# Tuning a nanobody against an RmlC-like cupin

The target was an RmlC-like cupin from Pleosporales.

Target sequence: MARPIVLSARAIQNMPEESFPSTTPGGNVTWRTLLSSPSTPSTALTTGLARCAAQGGQLKCHRHSHPEIYYIVSGQGVVSIKGVERAVGKGDVVFIPGDAVHGVRNDDEGEELVWLYVFAADGFGEVVYQFCGEGAGKARL

Starting nanobody, numbered sequentially along the chain: QVQLQESGGGLVQPGGSLRLSCAASGTTFMSGYLGWYRQAPGKERELVASISYSGRARYAESVEGRFTISRDNVKNTLYLQMNSLKPEDTAMYYCRDFIYDSWGQGTQVTVSS

Structure prediction before any mutation:
């Protein structure tokens, strides 16, 4: 049975960031995995905080079978889902259906874009990223 | 209940090295996010280094290049390798489990000639 967890914002800020390997066409997004087996005793949910830097920070085009929710914590940017771009900002909720091609970009000049992501999965390792383009690679993060 | 316990502190001359260890007691496992903090007399406790389950690390600017944080997930042990020690590194060093907000009791490091 999983124990209750409260992660303070201060603790989160002290955690190291994660990124795609340079050989992966995922872009320069970074994130912190907050709840995910095996890092935490999770049985149903995986969540973390993702960040795109100002002036072109990007999570490049990809898809995965698990549906996903974003909650925009701060900043503004553009989410593309199935080829349709939508502006997003603080307080917005985004639902991404399973297997829908999507990406995120931050064209703001000074403010980073930060969002909470949630998968209905025990761990991030269950989510297989498929990047766009002919012959695009796969990644488990 | 998780009890964290540090070891490896001591007295060392400037330029020397120490290796700190932190272990969880009993059958409990440390979580995916761990760190080392330090507190010098009259100062606030500060982050020294943190590490994720996969081994990604973050360092305070004052120790980068001199200290190395590492973990052994099989042995359930956290380490801090401290090289090129300076008098300003003198402090009580604490390990922390970020997920469960657990701290050890501390181990003293004193850098003095």
């Amino acid at each position: 049975m999983a124990r209750p967890i409260v992660l303070s914002a201060r603790a989160i800020q002290n955690m190291p960031e994660e990124s795609f390997p340079s050989t992966t066409p995922g872009g320069n997004v970074t994130w912190r995995t907050l709840l995910s087996s095996p890092s935490t005793p999770s049985t149903a949910l995986t969540t973390g905080l993702a960040r795109c830097a100002a002036q072109g920070g990007q999570l490049k085009c990809h898809r995965h079978s698990h549906p996903e929710i974003y909650y925009i914590v701060s900043g503004q940017g553009v989410v593309s889902i199935k080829g349709v771009e939508r502006a997003v900002g603080k307080g917005d909720v985004v639902f991404i259906p399973g297997d829908a091609v999507h990406g995120v970009r931050n064209d703001d000049e000074g403010e980073e874009l930060v969002w909470l992501y949630v998968f209905a999965a025990d761990g991030f390792g269950e989510v297989v990223y498929q990047f766009c383009g002919e012959g695009a690679g796969k990644a488990r993060l | 209940q998780v009890q964290l316990q540090e070891s490896g502190g001591g007295l060392v001359q400037p330029g020397g090295s120490l290796r700190l260890s932190c272990a969880a007691s009993g059958t409990t496992f440390m979580s995916g996010y761990l760190g080392w903090y330090r507190q010098a007399p009259g100062k606030e406790r500060e982050l020294v280094a943190s590490i994720s389950y996969s081994g990604r690390a973050r360092y305070a600017e004052s120790v980068e290049g001199r200290f190395t944080i590492s973990r052994d997930n099989v042995k359930n042990t956290l380490y801090l390798q401290m090289n090129s020690l300076k008098p300003e590194d003198t402090a009580m060093y604490y390990c922390r489990d970020f997920i469960y907000d657990s701290w050890g009791q501390g181990t003293q490091v004193t850098v003095s000639s």

Every structure and every effect on binding described here was predicted by computer, and none was measured.

The first mutant, R58Q/R96H, left predicted affinity about the same. The binder's Arg58, in CDR2, had hydrogen-bonded to the backbone of the target's Gln13 and rested against Asn14 and Pro16, close to the like-charged Arg32. Glutamine kept only the Pro16 contact, while the binder's Arg56 lost its own contact with that proline. In CDR3, Arg96 had just grazed the target's Ala11, and histidine made no lasting contact. Relief from charge repulsion may have offset the lost contacts. The starting design remained the running best.

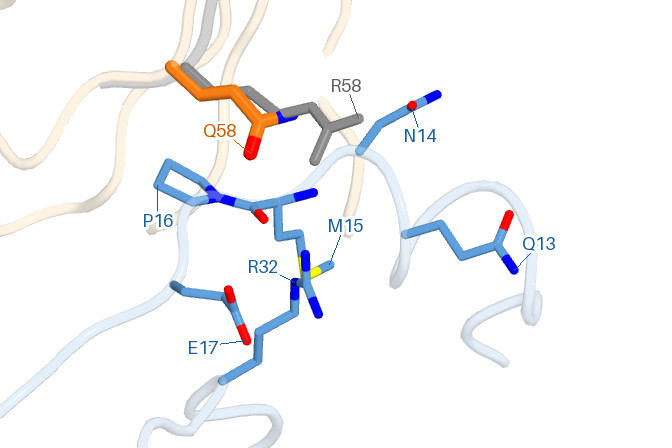
R58Q near the target's Gln13, Asn14, Pro16 and Arg32, with the old side chain in gray, the new one in orange and target residues in blue. These views use one predicted model apiece and draw its polar contacts as dashes; only those that persist from model to model count as bonds in the text.

Y100S was predicted to be highly damaging. The binder's Tyr100, in CDR3, had lain against the target's Arg3, and with serine the nanobody could not be placed reliably on the target. An aromatic ring offers arginine a broad face to lie on, which a small hydroxyl side chain probably could not replace.

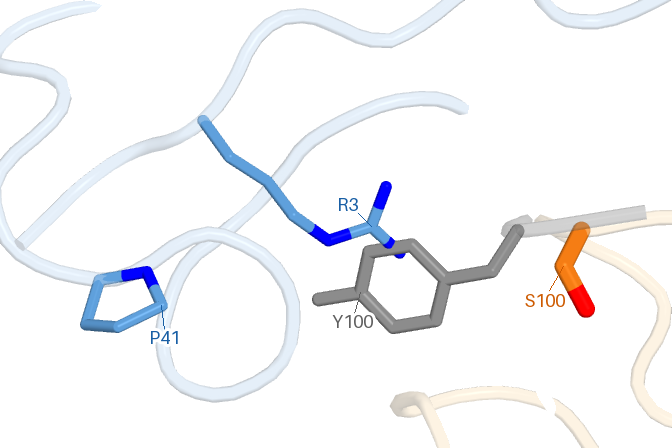
Y100S beside the target's Arg3 and Pro41.

With Y100T, predicted affinity was also far lower, and the binding mode was again uncertain. Threonine is one methyl group larger than serine but has nothing like tyrosine's reach toward the target's Arg3. Both results suggested that a hydroxyl alone was not enough, and Tyr100 stayed.

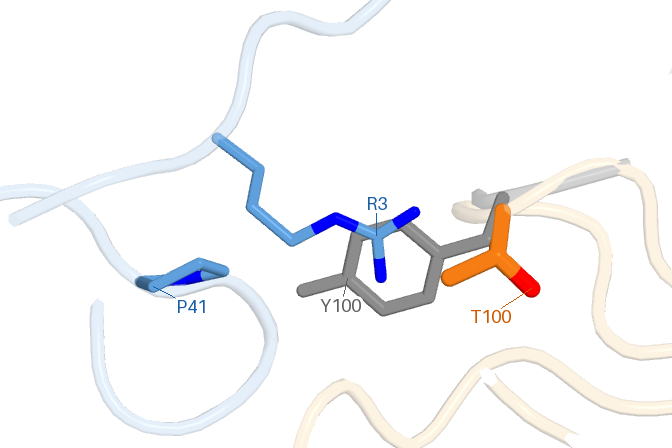
Y100T overlaid on the earlier design's pose, with the target's Arg3 and Pro41.

R56Y/A57T, in CDR2, gave higher predicted affinity. The binder's Arg56 had touched the target's Pro16 and hydrogen-bonded to Ser19. Tyrosine covered both Pro16 and Glu18 and bonded to the Ser19 backbone. Binder position 57 only brushed Pro16, whether as alanine or threonine. A ring spreading over this target loop was the likelier source of the gain, though neither replacement was tested alone. Both were carried forward in the new running best.

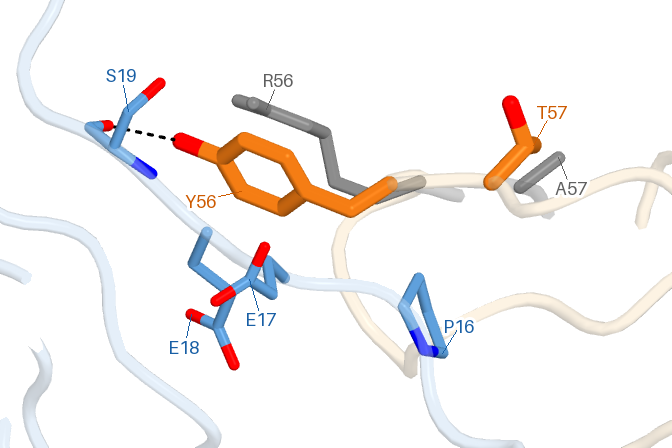
R56Y/A57T alongside the target's Pro16, Glu17, Glu18 and Ser19.

Predicted affinity was far lower for Y33R, which was discarded. The binder's Tyr33, in CDR1, had nestled against the target's Met15, Pro16 and Thr33, with hydrogen bonds to Glu18 and the Thr33 backbone. Arginine might in principle pair with Glu18, but no dependable complex emerged. A flexible, charged side chain was probably a poor substitute for a ring on this partly nonpolar patch.

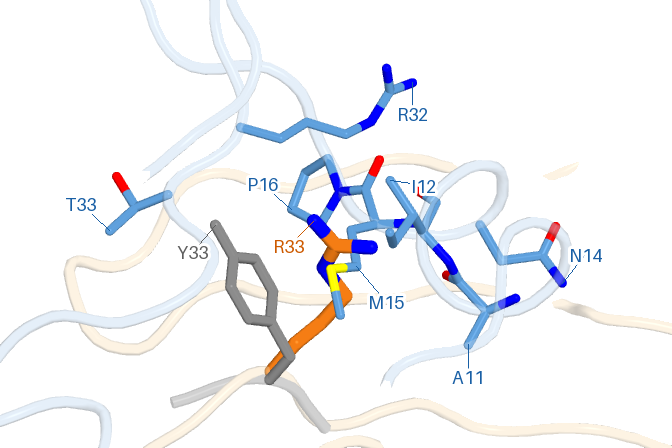
Y33R overlaid on the earlier design's pose, near the target's Met15, Pro16, Arg32 and Thr33.

The CDR2 mutant S50Q/I51Y was predicted to be severely damaging and was not kept. The binder's Ser50 had hydrogen-bonded to the backbone of the target's Asn14, while Ile51 had hardly reached the target's Pro16. The mutant had no well-defined binding position. Glutamine may have been too long for serine's place, or tyrosine may have disturbed the nanobody's own packing.

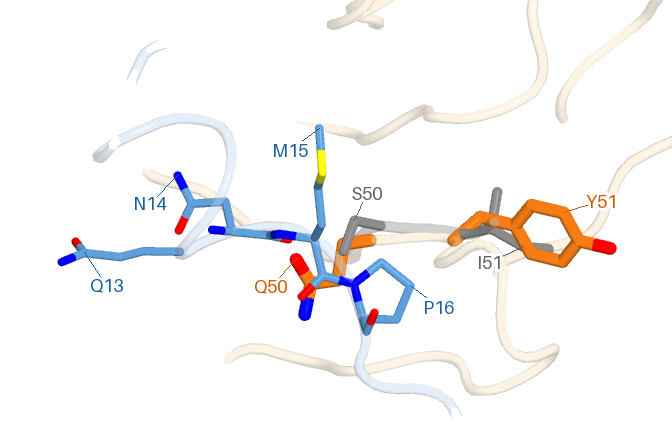
S50Q/I51Y overlaid on the earlier design's pose, with the target's Gln13 through Pro16.

Y33K/T57I lowered predicted affinity sharply, leaving the running best unchanged. It removed the binder's Tyr33 ring, with its packing and hydrogen bonds, and altered a residue that only skimmed the target's Pro16. The resulting complex was too uncertain to interpret. By analogy with Y33R, lysine was the main suspect, although isoleucine could have contributed.

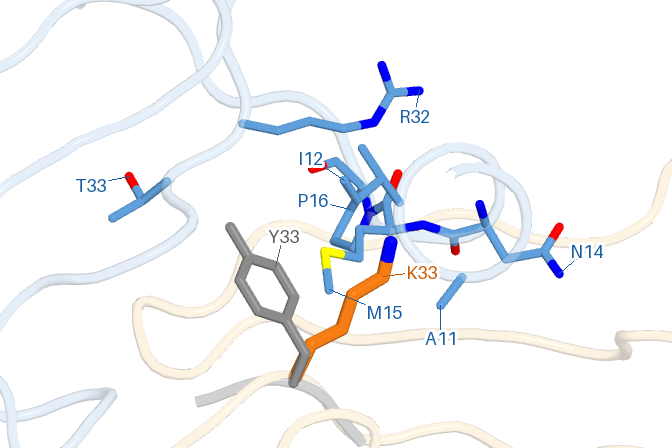
Y33K overlaid on the earlier design's pose, near the target's Met15, Pro16, Arg32 and Thr33.

For Y56R/Y100D, predicted affinity was much lower. The binder gave up one tyrosine on the target's Pro16 and Glu18 and another on Arg3, and could no longer be positioned with confidence. Arg56 had been workable in the starting design, so aspartate probably accounted for much of the loss, despite carrying a charge opposite to that of Arg3. Both tyrosines were retained.

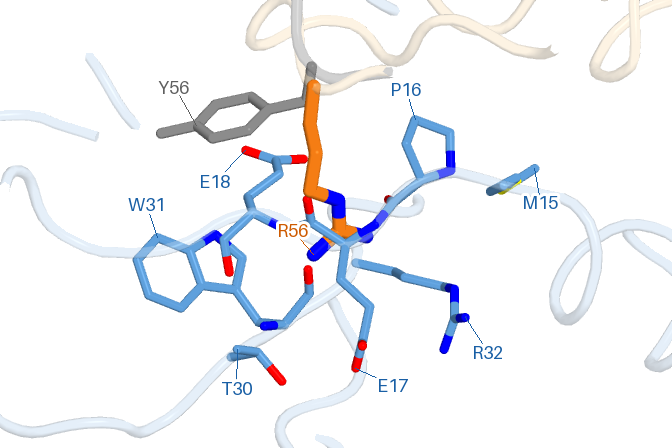
Y56R overlaid on the earlier design's pose, with the target's Met15 through Glu18 and Arg32.

R58K was predicted to be advantageous and joined the running best. By this stage the binder's Arg58 no longer bonded to the target's Gln13. Arginine and lysine both lay against the target's Asn14 and Pro16, and both placed a positive charge near Arg32, so the contacts did not explain the gain.

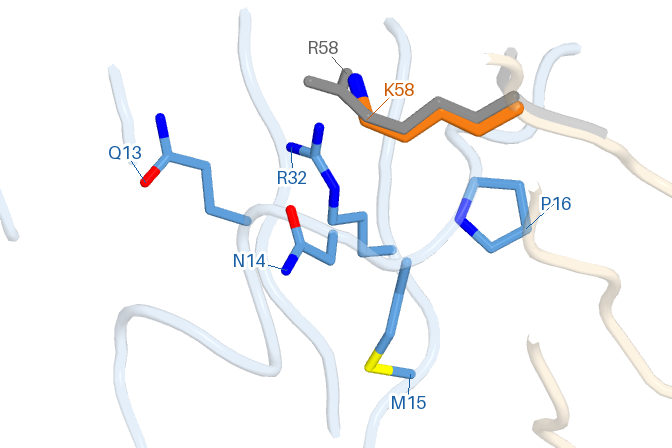
R58K among the target's Asn14, Pro16 and Arg32.

G32L, in CDR1, raised predicted affinity. The binder's Gly32 had made a backbone hydrogen bond with the target's Ser39. Leucine still bonded to Ser39 through its backbone and also pressed a side chain against it. Elsewhere, the binder's Met30 and Tyr100 gained hydrogen bonds to the same serine, Tyr56 reached the target's Glu17, and Tyr53 lost touch with the target's Pro38. Leucine adds surface and is less flexible than glycine, so it may have settled the loop into a closer fit. This mutant became the running best.

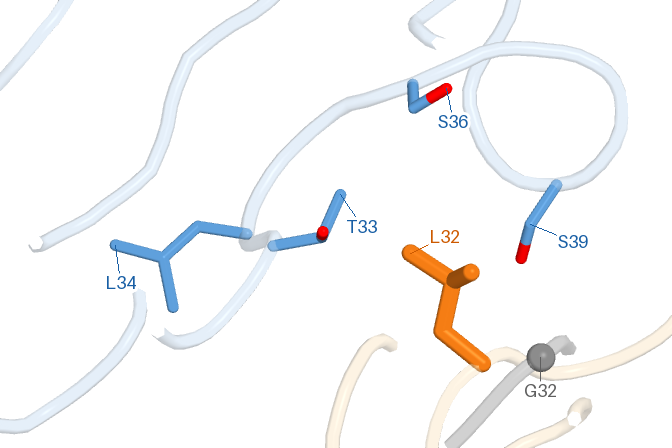
G32L with the target's Thr33, Leu34, Ser36 and Ser39.

S50W/Y100W was predicted to be very damaging and was set aside. The binder's Ser50 had bonded to the backbone of the target's Asn14. Its Tyr100 by now touched the target's Arg3 and Ile5 and bonded to the Ser39 backbone. With two tryptophans, no convincing arrangement was found. Tryptophan is bulkier than either residue and lacks their hydroxyl, so crowding or a lost hydrogen bond at either site could have been responsible.

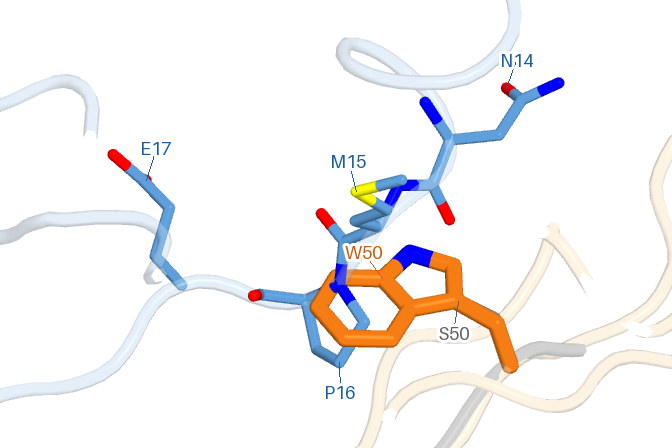
S50W overlaid on the earlier design's pose, beside the target's Asn14 through Glu17.

F29I brought predicted affinity far below that of the running best. The binder's Phe29, in CDR1, had leaned on the target's Pro41, whereas isoleucine found no consistent partner. The binder's Tyr53 picked up the target's Ser39, but Tyr33 lost both of its hydrogen bonds and its packing against the target's Thr33. The replacement therefore seemed to unsettle the interface beyond its own site, and it was dropped.

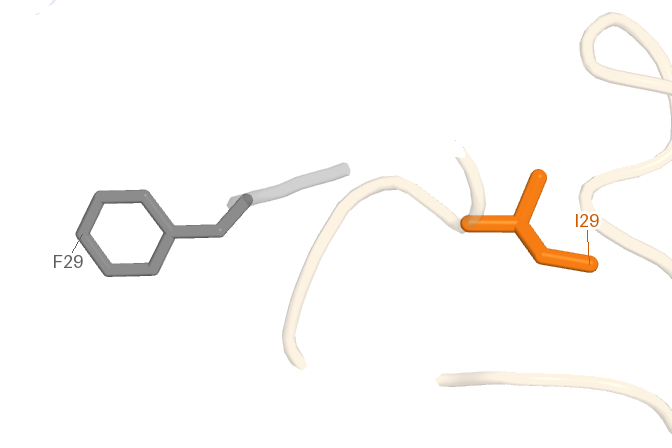
F29I with the old binder overlaid on the new pose and no target residue near enough to draw.

T28S was predicted to be tolerated, with little change either way. Neither threonine nor serine at this CDR1 position engaged the target steadily, so losing a methyl group presumably mattered little. The running best kept Thr28.

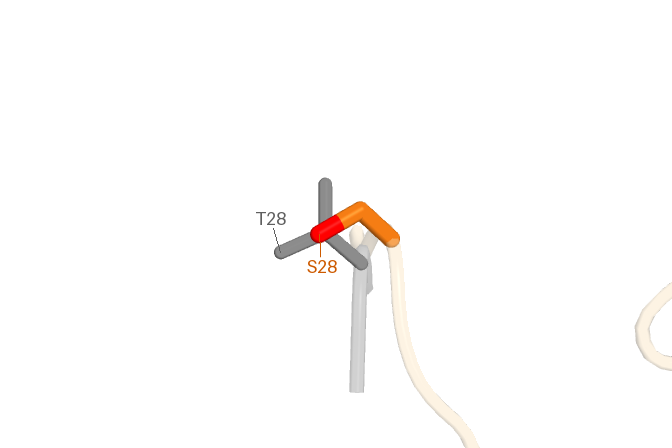
T28S, with no target residue close enough to be shown.

Predicted affinity was essentially unchanged by F29T/S54R. The binder's position 29 traded its contact with the target's Pro41 for a light touch on Pro38 and Ser39. In CDR2, Arg54 reached the target's Leu141, where serine had made no regular contact. The binder's Tyr33 lost its bond to the target's Glu18 but held on to Thr33. That retained grip, or compensation from Arg54, might explain why losing Phe29 cost so much less than in F29I. Neither replacement was adopted.

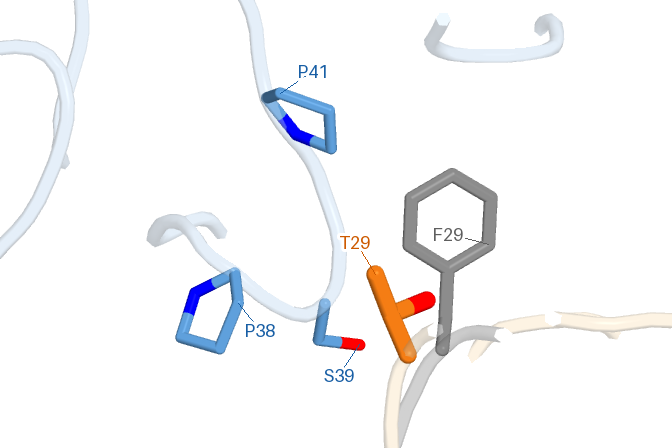
F29T near the target's Pro38, Ser39 and Pro41.

Y33I/Y100L had far lower predicted affinity. The binder's Ile33 still sat against the target's Met15 and Pro16, but the Thr33 contact and both hydrogen bonds were gone. Its Leu100 kept none of tyrosine's contacts with the target's Arg3, Ile5 and Ser39. Nonpolar bulk apparently could not stand in for the two tyrosines, though the share of the loss due to each remained unknown.

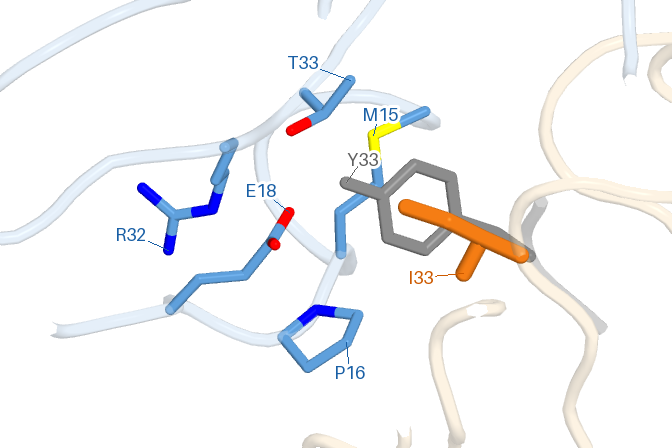
Y33I with the target's Met15, Pro16, Glu18 and Thr33.

The best design overall was G32L/R56Y/A57T/R58K, with a confidently modelled interface and far higher predicted affinity than the starting nanobody.

Final sequence: QVQLQESGGGLVQPGGSLRLSCAASGTTFMSLYLGWYRQAPGKERELVASISYSGYTKYAESVEGRFTISRDNVKNTLYLQMNSLKPEDTAMYYCRDFIYDSWGQGTQVTVSS

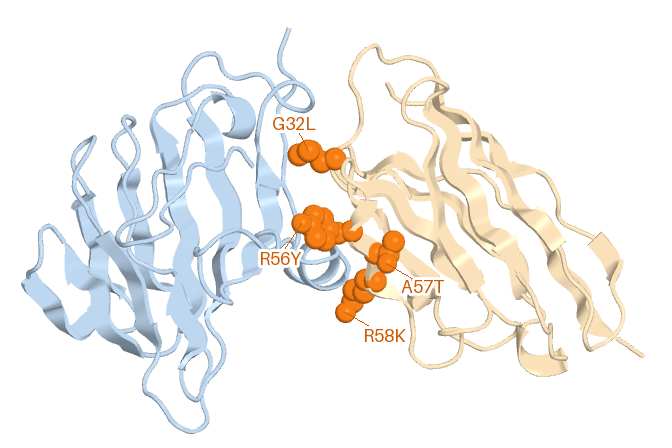
The whole final complex, with the target in pale blue, the binder in pale orange and the G32L/R56Y/A57T/R58K side chains as orange spheres.

The predictions favored a binder that gripped two areas of this target. The first ran from Ala11 to Ser19 and included Thr33. There, tyrosines at binder positions 33 and 56 each combined packing on the target's Pro16 with hydrogen bonding. The target's Asn14 was held by hydrogen bonds from the binder's Tyr37 and small Ser50, and by packing from Leu47, Phe98 and Lys58. Lysine was preferred to arginine at 58, for no evident structural reason.

The second area comprised the target's N-terminal stretch and the loop around Ser39. Here the predictions favored leucine over glycine at binder position 32, and tyrosine at 100 to span the target's Arg3, Ile5 and Ser39. Nonpolar side chains completed the patch, with the binder's Ile99 on the target's Ile5 and Leu7, and its Phe29 on Pro41.

The predictions argued against a positive charge at binder position 33, small polar residues at 100 and isoleucine at 29. On the weaker evidence of paired replacements, they also disfavored larger residues at 50, isoleucine at 33, and aspartate, leucine or tryptophan at 100. Above all, they favored keeping Tyr33 and Tyr100, since every mutant that gave up either had far lower predicted affinity.